Side-chain swaps in a minibinder against the protease Prp

The target was the ribosomal processing cysteine protease Prp from Tissierellia.

Target sequence: MIKIVAFRNKEHIGFEIKGHADYDDHGYDIVCAAVSILSHTIYRSLVVNLDLEDELDVEIKDGFMTLSLARRGKDVDLLFDTFIEGIRSLEEGYGDFIKLTLEEE

Starting binder sequence: HRFDFEMDILKEEEVRELLKEIVKAFIEAFEKKYGDDSSDEVFKSFFKNLEEAFKEFMNRGFKFFF

This is the structural model for those sequences.
Amino acid sequence: MIKIVAFRNKEHIGFEIKGHADYDDHGYDIVCAAVSILSHTIYRSLVVNLDLEDELDVEIKDGFMTLSLARRGKDVDLLFDTFIEGIRSLEEGYGDFIKLTLEEE
Amino acid sequence: HRFDFEMDILKEEEVRELLKEIVKAFIEAFEKKYGDDSSDEVFKSFFKNLEEAFKEFMNRGFKFFF
């Protein structure tokens, strides 16, 4: 199961992704692929288009990713909302393999 | 990796369908956040970045983090 925590408060916004989907021997990759592609798209948008690489707190390793910013704003919030809505869409189709938790302060 | 080859050959169409769900999620979030106030640069660049991320995973043999 992939477990995802999306968090935001007045100053910070981010997400943490842990685990592996065990969809089946042939299909678990499509769930893993979708999460990997979505999270990397958000990362690239923050780095390439918003030029925020030096402000990101990012850690990536096997079965684990965190990404956060000590910055809020219209475009930043859009990208993280996109991540959340993308994960919710996947959870609707693959809810036995993905769990989203929202942590707002 | 044997599973990586299987993913490249057999799963491309299924991954494309999941990418369509990601596109829908972006459009819905964009409309809620921006309404009539368009940010063409963020909108256009998101799709470019999605395409590049997809190409990277397909070309590198699916080294998934998850």

All structures and binding outcomes below were predicted by computation, and none came from an assay.

Step 1. With F3L made in the starting binder, predicted recognition of the target continued essentially unaltered. F3, early in the binder's first helix, had no stable contact with the target, and leucine only grazed target Y28. A position so peripheral probably had little to gain or lose. The starting design remained the template, the best design so far and the basis for the next swap.

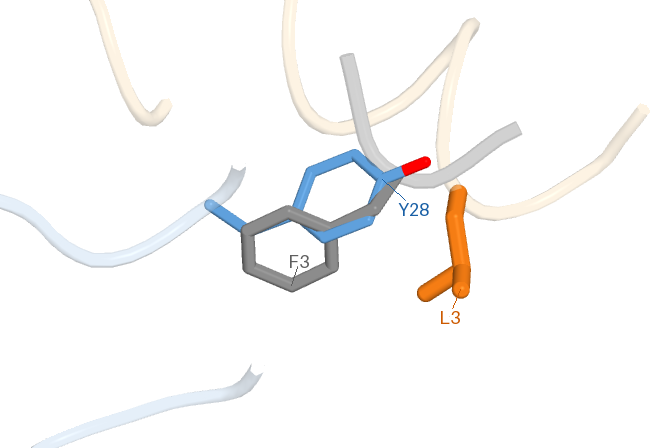
Binder swap F3L beside target Y28, with the old side chain gray, the new one orange and target residues blue. Only one of the repeated predictions is pictured each time, with dashes for its possible hydrogen bonds; a bond that most other predictions lack is treated as absent in the text.

Step 2. With the template as the baseline, F66V raised predicted affinity greatly. F66, the last residue of the binder's C-terminal loop, had lain against target I17, V35, G63, F64 and M65. Valine only brushed target I17 and S36, while the neighboring binder residue F65 gained contacts with target I2 and I17. The smaller residue may have let the tail settle differently, although the contacts did not clearly explain so large a gain. This variant became the template.

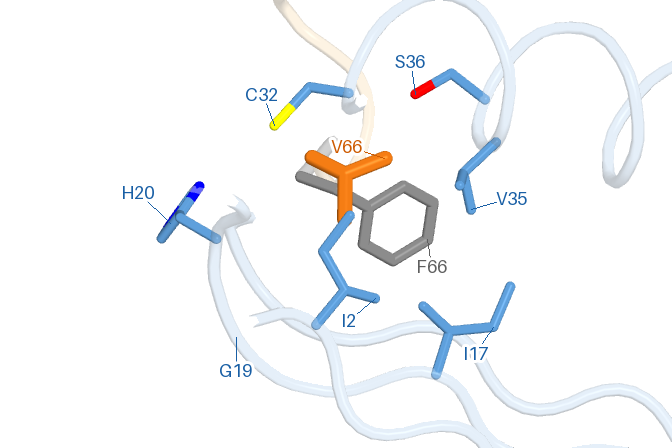
Binder swap F66V among target I2, I17, G19, H20, C32, V35 and S36.

Step 3. Incorporating L18F, F26Q, F46L and L50S together reduced predicted affinity sharply. In the template's first helix, L18 had met target I30, A34, L90 and Y94, and F26 had met target L78 and T82. From the second helix, binder F46 and L50 had both touched target T41, with F46 also reaching T82. The variant could not be placed reliably on the target, so its contacts were unknown. Putting polar groups at two hydrophobic contact positions was a plausible cause, but no single swap could be blamed. The template was kept.

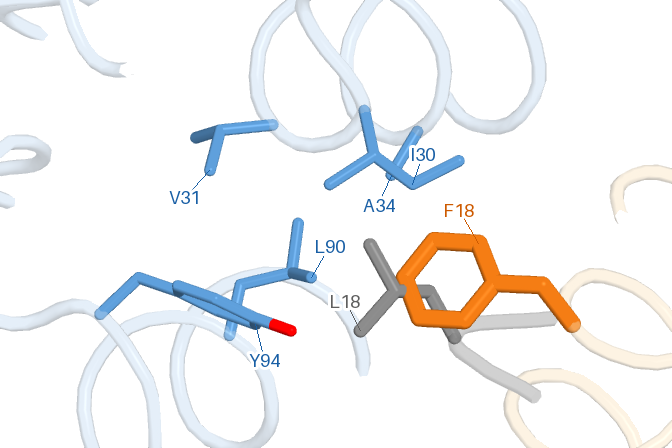
Binder swap L18F with target I30, V31, A34, L90 and Y94.

Step 4. The swap F26L was predicted to give a better binder. Phenylalanine had rested against target L78 and T82, whereas leucine lay against target T82 and E85. Binder I22, A29 and V42 gained contacts with target L90, E85 and L78, respectively. A few interactions were lost, including a hydrogen bond from binder S45 to target N49. Leucine is hydrophobic but less bulky than an aromatic ring, and may have let the first helix sit more comfortably along the target's helix. F26L was carried forward.

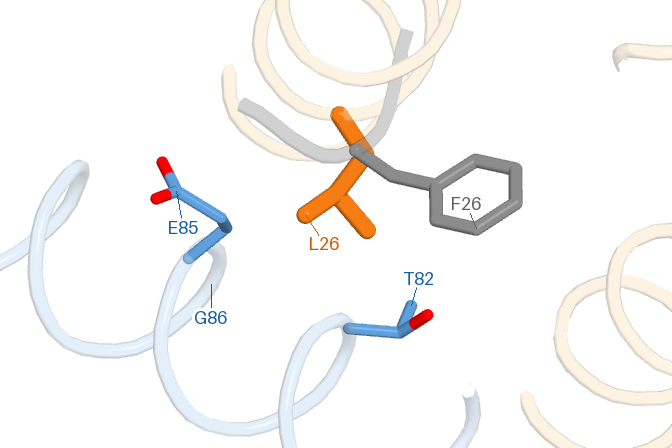
Binder swap F26L next to target T82, E85 and G86.

Step 5. The L50A variant was expected to bind the target much more weakly than the template. Binder L50 had pressed against target T41 from the second helix, and with alanine no dependable model of the complex emerged. Cutting leucine back to a methyl group probably left a gap at the interface or loosened the binder's own fold. The result also suggested that L50S could have contributed to the loss in step 3. Leucine was retained.

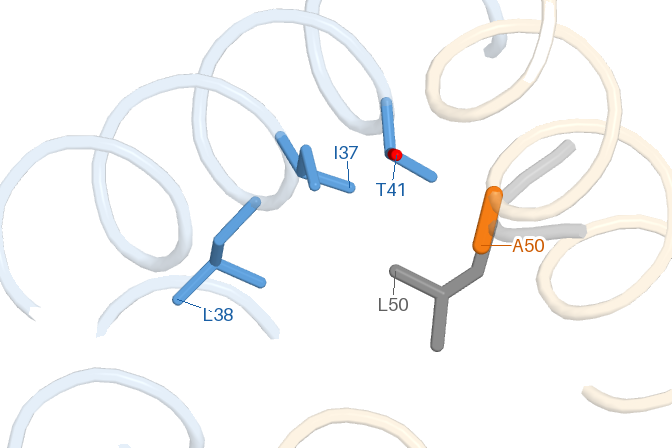
Binder swap L50A near target I37, L38 and T41.

Step 6. When V66F restored the original terminal residue, modelled recognition of the target stayed about the same. In the current template, valine had touched target I2, G19 and C32. Phenylalanine spread across target I17, C32, V35, S36, G63, F64 and M65, while binder F65 lost contact with target S36 and M65. The two tail residues may have traded contacts with little net effect. The large advantage of valine in step 2 thus did not recur with L26 present, for reasons the contacts left unclear. The template kept V66.

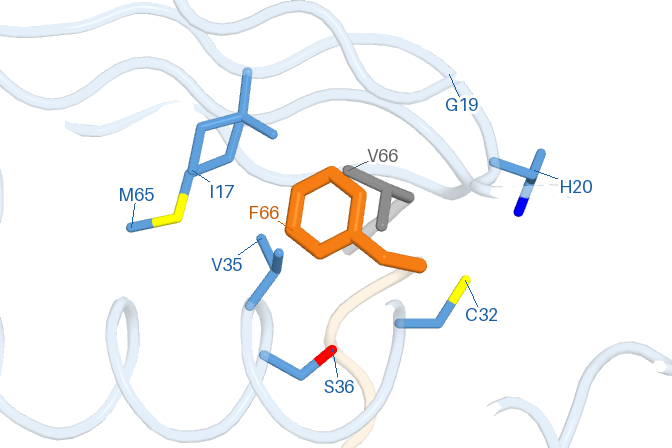
Binder swap V66F among target I17, G19, H20, C32, V35, S36 and M65.

Step 7. Taking the template as the reference, K11H kept predicted affinity near baseline. K11, in the binder's first helix, had leaned on target Y28 and formed a hydrogen bond to its backbone. Histidine preserved the contact but not the bond, and binder V66 lost touch with target C32. A hydrogen bond at the edge of an interface competes with water, which may explain why its loss cost little. The swap was not adopted.

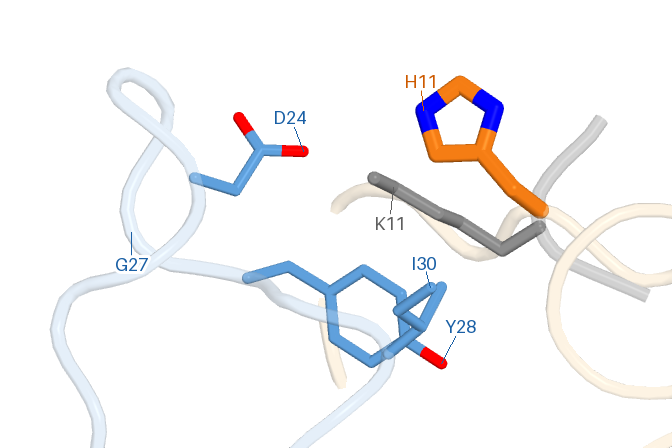
Binder swap K11H near target D24, G27, Y28 and I30.

Step 8. Introducing F64Q did not appreciably alter computed affinity. F64, in the binder's tail, had covered target G27, C32 and A33, and glutamine kept only the contact with C32. That a polar side chain served about as well suggested that the ring contributed little here. The template was unchanged.

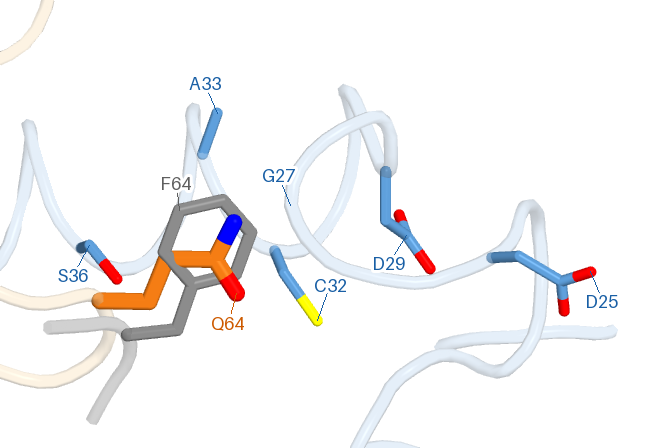
Binder swap F64Q with target D25, G27, D29, C32, A33 and S36.

Step 9. The combination of A29F, S39Q, V42L and V66F was predicted to make a better binder. In the first helix, F29 kept alanine's contact with target E85 and extended to D81. In the loop between the helices, S39 had made no lasting contact, whereas the longer Q39 lay against target K74 and L78 and hydrogen-bonded to D75 and the K74 backbone. In the second helix, L42 kept valine's contacts with target D75, L78 and L79 and added target L50. F66 exchanged target I2 and G19 for I17, V35 and G63, keeping C32. Since V66F alone had been neutral, the gain more likely came from the other swaps, which all reached further over the target helix bearing L78, but their shares could not be separated. All four entered the template.

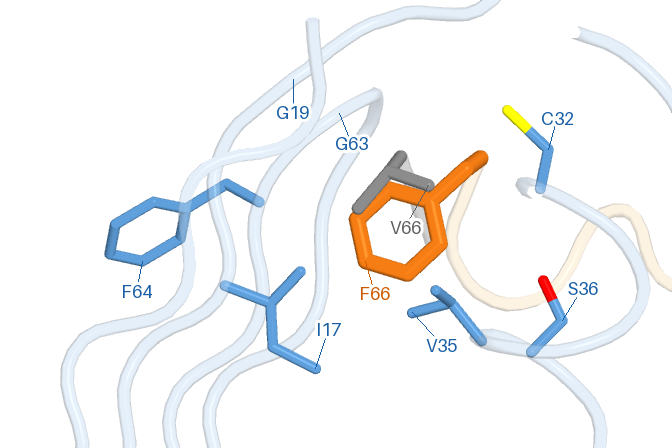
Binder swap V66F with target I17, G19, C32, V35, S36, G63 and F64.

Step 10. The K11E variant was expected to bind about as tightly as the template. Binder K11 had by now formed a salt bridge with target D29, whereas glutamate found no stable partner, and binder F65 lost its contact with target H40. Tolerance of a charge reversal, together with step 7, suggested that the polar interactions of position 11 were dispensable. The template kept lysine.

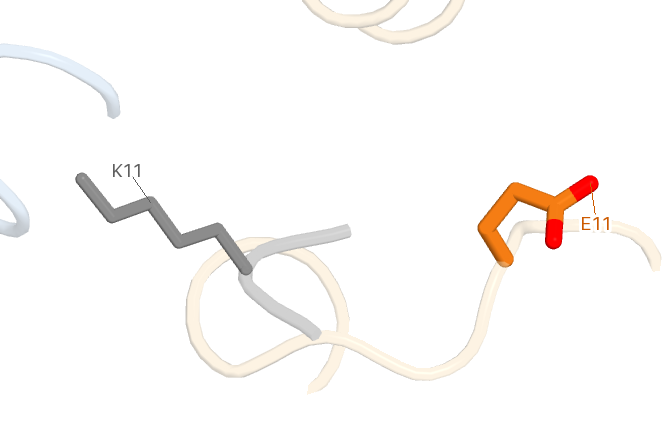
Binder swap K11E, with no target residue close enough to be drawn.

Step 11. With L18F, S38D, N49K and F64M made together, predicted recognition of the target deteriorated. F18 kept leucine's contacts with target I30, L90 and Y94 and added A34, but nearby binder V15 lost target A33. In the connecting loop, D38 turned a hydrogen bond with target K74 into a salt bridge. Binder K49, in the second helix, lost asparagine's hydrogen bond to target S45, kept the one to target N49 and lay along target R44, S45 and V48. Position 64 moved from target H40 to C32. Crowding by the ring at position 18, or repulsion between lysine and target R44, might have outweighed the added contacts, but neither was tested alone. None of the swaps was kept.

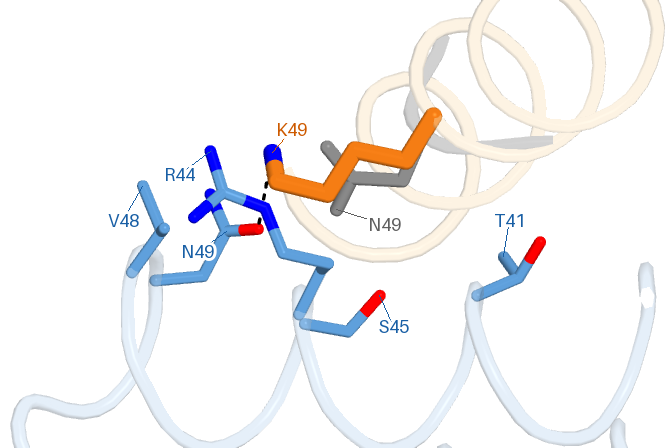
Binder swap N49K beside target T41, R44, S45, V48 and N49.

Step 12. Against the template baseline, L18V, L26F, F65N and F66K together lowered predicted affinity. V18 no longer reached target L90. F26 added target L38 and G86 to its contacts, but binder F43 lost target T82. In the tail, F65 had touched target S36, S39, H40, I60 and M65 and made a backbone hydrogen bond with G63, all of which disappeared with asparagine. K66 gave up the patch around target I17 and V35 and merely skimmed I60. Polar residues probably suited this largely nonpolar surface poorly, although the shortened side chain at 18 and the reversal of step 4 could also have contributed. The template stood.

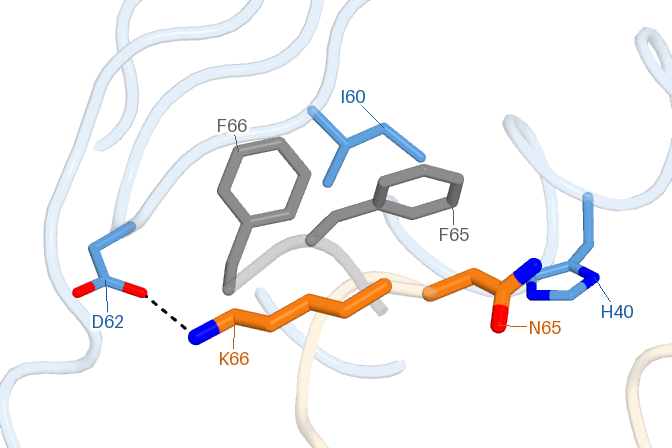
Binder swaps F66K and F65N near target H40, I60 and D62.

Step 13. Incorporating L18H, K33L, L50I and E52D reduced predicted affinity severely. In the template, binder L18 had met target I30, L90 and Y94, and K33, late in the first helix, had formed a salt bridge with target D81. Binder L50 had touched target T41, and E52 had only slight contact with target R44. No trustworthy binding arrangement was obtained for the variant. A polar ring in a hydrophobic patch, a lost charge pair and altered branching at position 50 were all possible causes. The swaps were discarded.

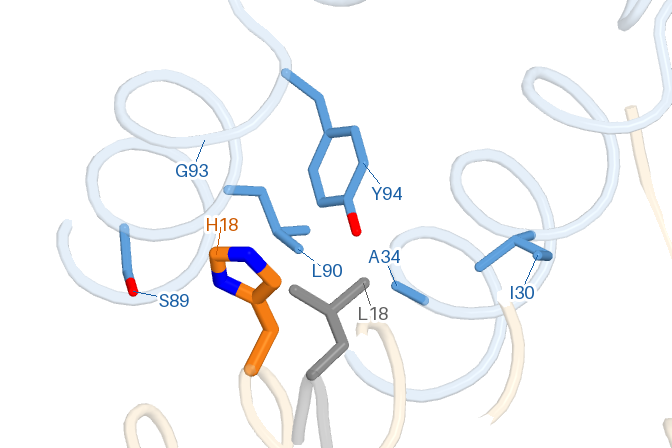
Binder swap L18H among target I30, A34, S89, L90, G93 and Y94.

Step 14. The swap L26Y was predicted to give a worse binder. Tyrosine kept leucine's contacts with target T82 and E85 and added G86. Binder K11 and I22 also gained contacts, but binder F43 lost target T82, as it had with F26 in step 12, and F65 lost target H40. Together with step 4, this suggested that an aromatic ring was too bulky for the site, even when it touched more of the target. L26 was retained.

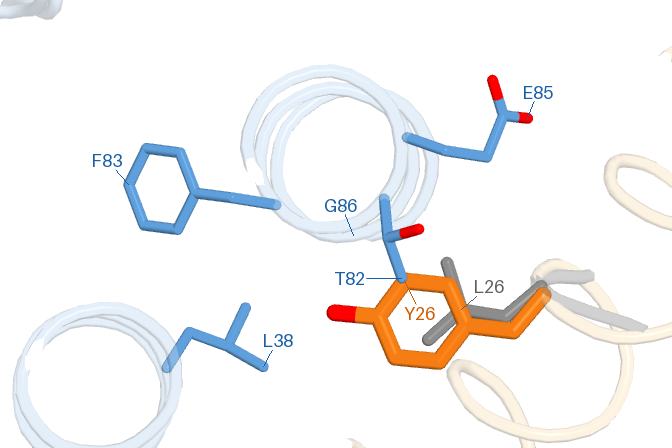
Binder swap L26Y with target L38, T82, F83, E85 and G86.

Step 15. The A25R variant was expected to bind about as well as the template. A25, in the binder's first helix, had scarcely reached target S89. Arginine stretched along target E85, R88 and S89 and formed salt bridges with E85 and E92. The cost of desolvating these charges and ordering a flexible side chain near target R88 may have offset the new interactions. The template kept alanine.

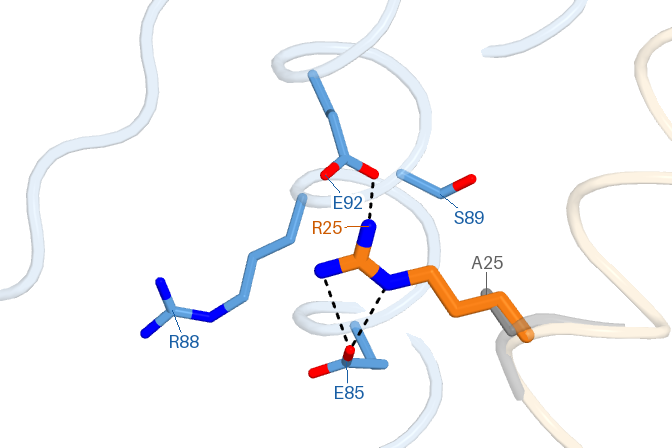
Binder swap A25R with target E85, R88, S89 and E92.

Step 16. With L50M in place, modelled recognition of the target remained much as before. Methionine met target T41 just as leucine had. Elsewhere, binder K11 gained contact with target Y28, and F65 lost target S36 and H40. Set beside L50A, this suggested that the position needed a hydrophobic side chain of sufficient length, which either residue could supply. The swap was not carried forward.

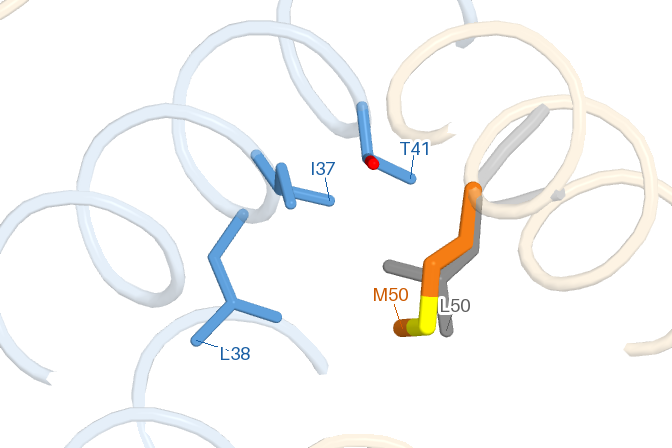
Binder swap L50M near target I37, L38 and T41.

The best design overall was the template from step 9. It differed from the start by F26L, A29F, S39Q and V42L, position 66 having returned to phenylalanine. It was predicted to bind far better than the starting design, and its interface was modelled with confidence.

Final binder sequence: HRFDFEMDILKEEEVRELLKEIVKALIEFFEKKYGDDSQDELFKSFFKNLEEAFKEFMNRGFKFFF

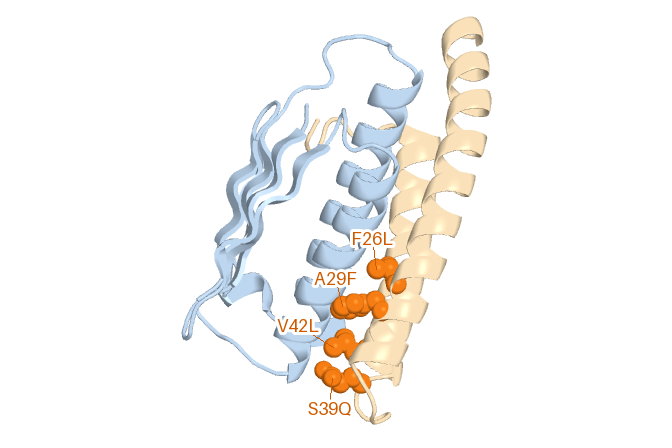
The final complex, with the target pale blue, the binder pale orange and the side chains that differ from the start as orange spheres.

The predictions favored a mainly hydrophobic face on both binder helices. Binder V15, L18, L19, I22, F46, L50 and F57 covered the target surface from I30 to I42, while L26, F30, L42 and F43 lay along the target helix bearing L78 and T82. The clearest preferences were for leucine over an aromatic ring at position 26, and for leucine or methionine over alanine at position 50. Leucine was also the safest choice at 18, although its replacements were tested only in combinations. F29, Q39 and L42 were favored as a group, with Q39 and K33 providing polar links to target K74, D75 and D81. In the tail, the models supported keeping F65 and a hydrophobic residue at 66, and argued against a set of swaps that made both polar. Positions 3, 11, 25 and 64 tolerated the single swaps tried, and neither added salt bridges nor additional contacts were enough in themselves to raise predicted affinity.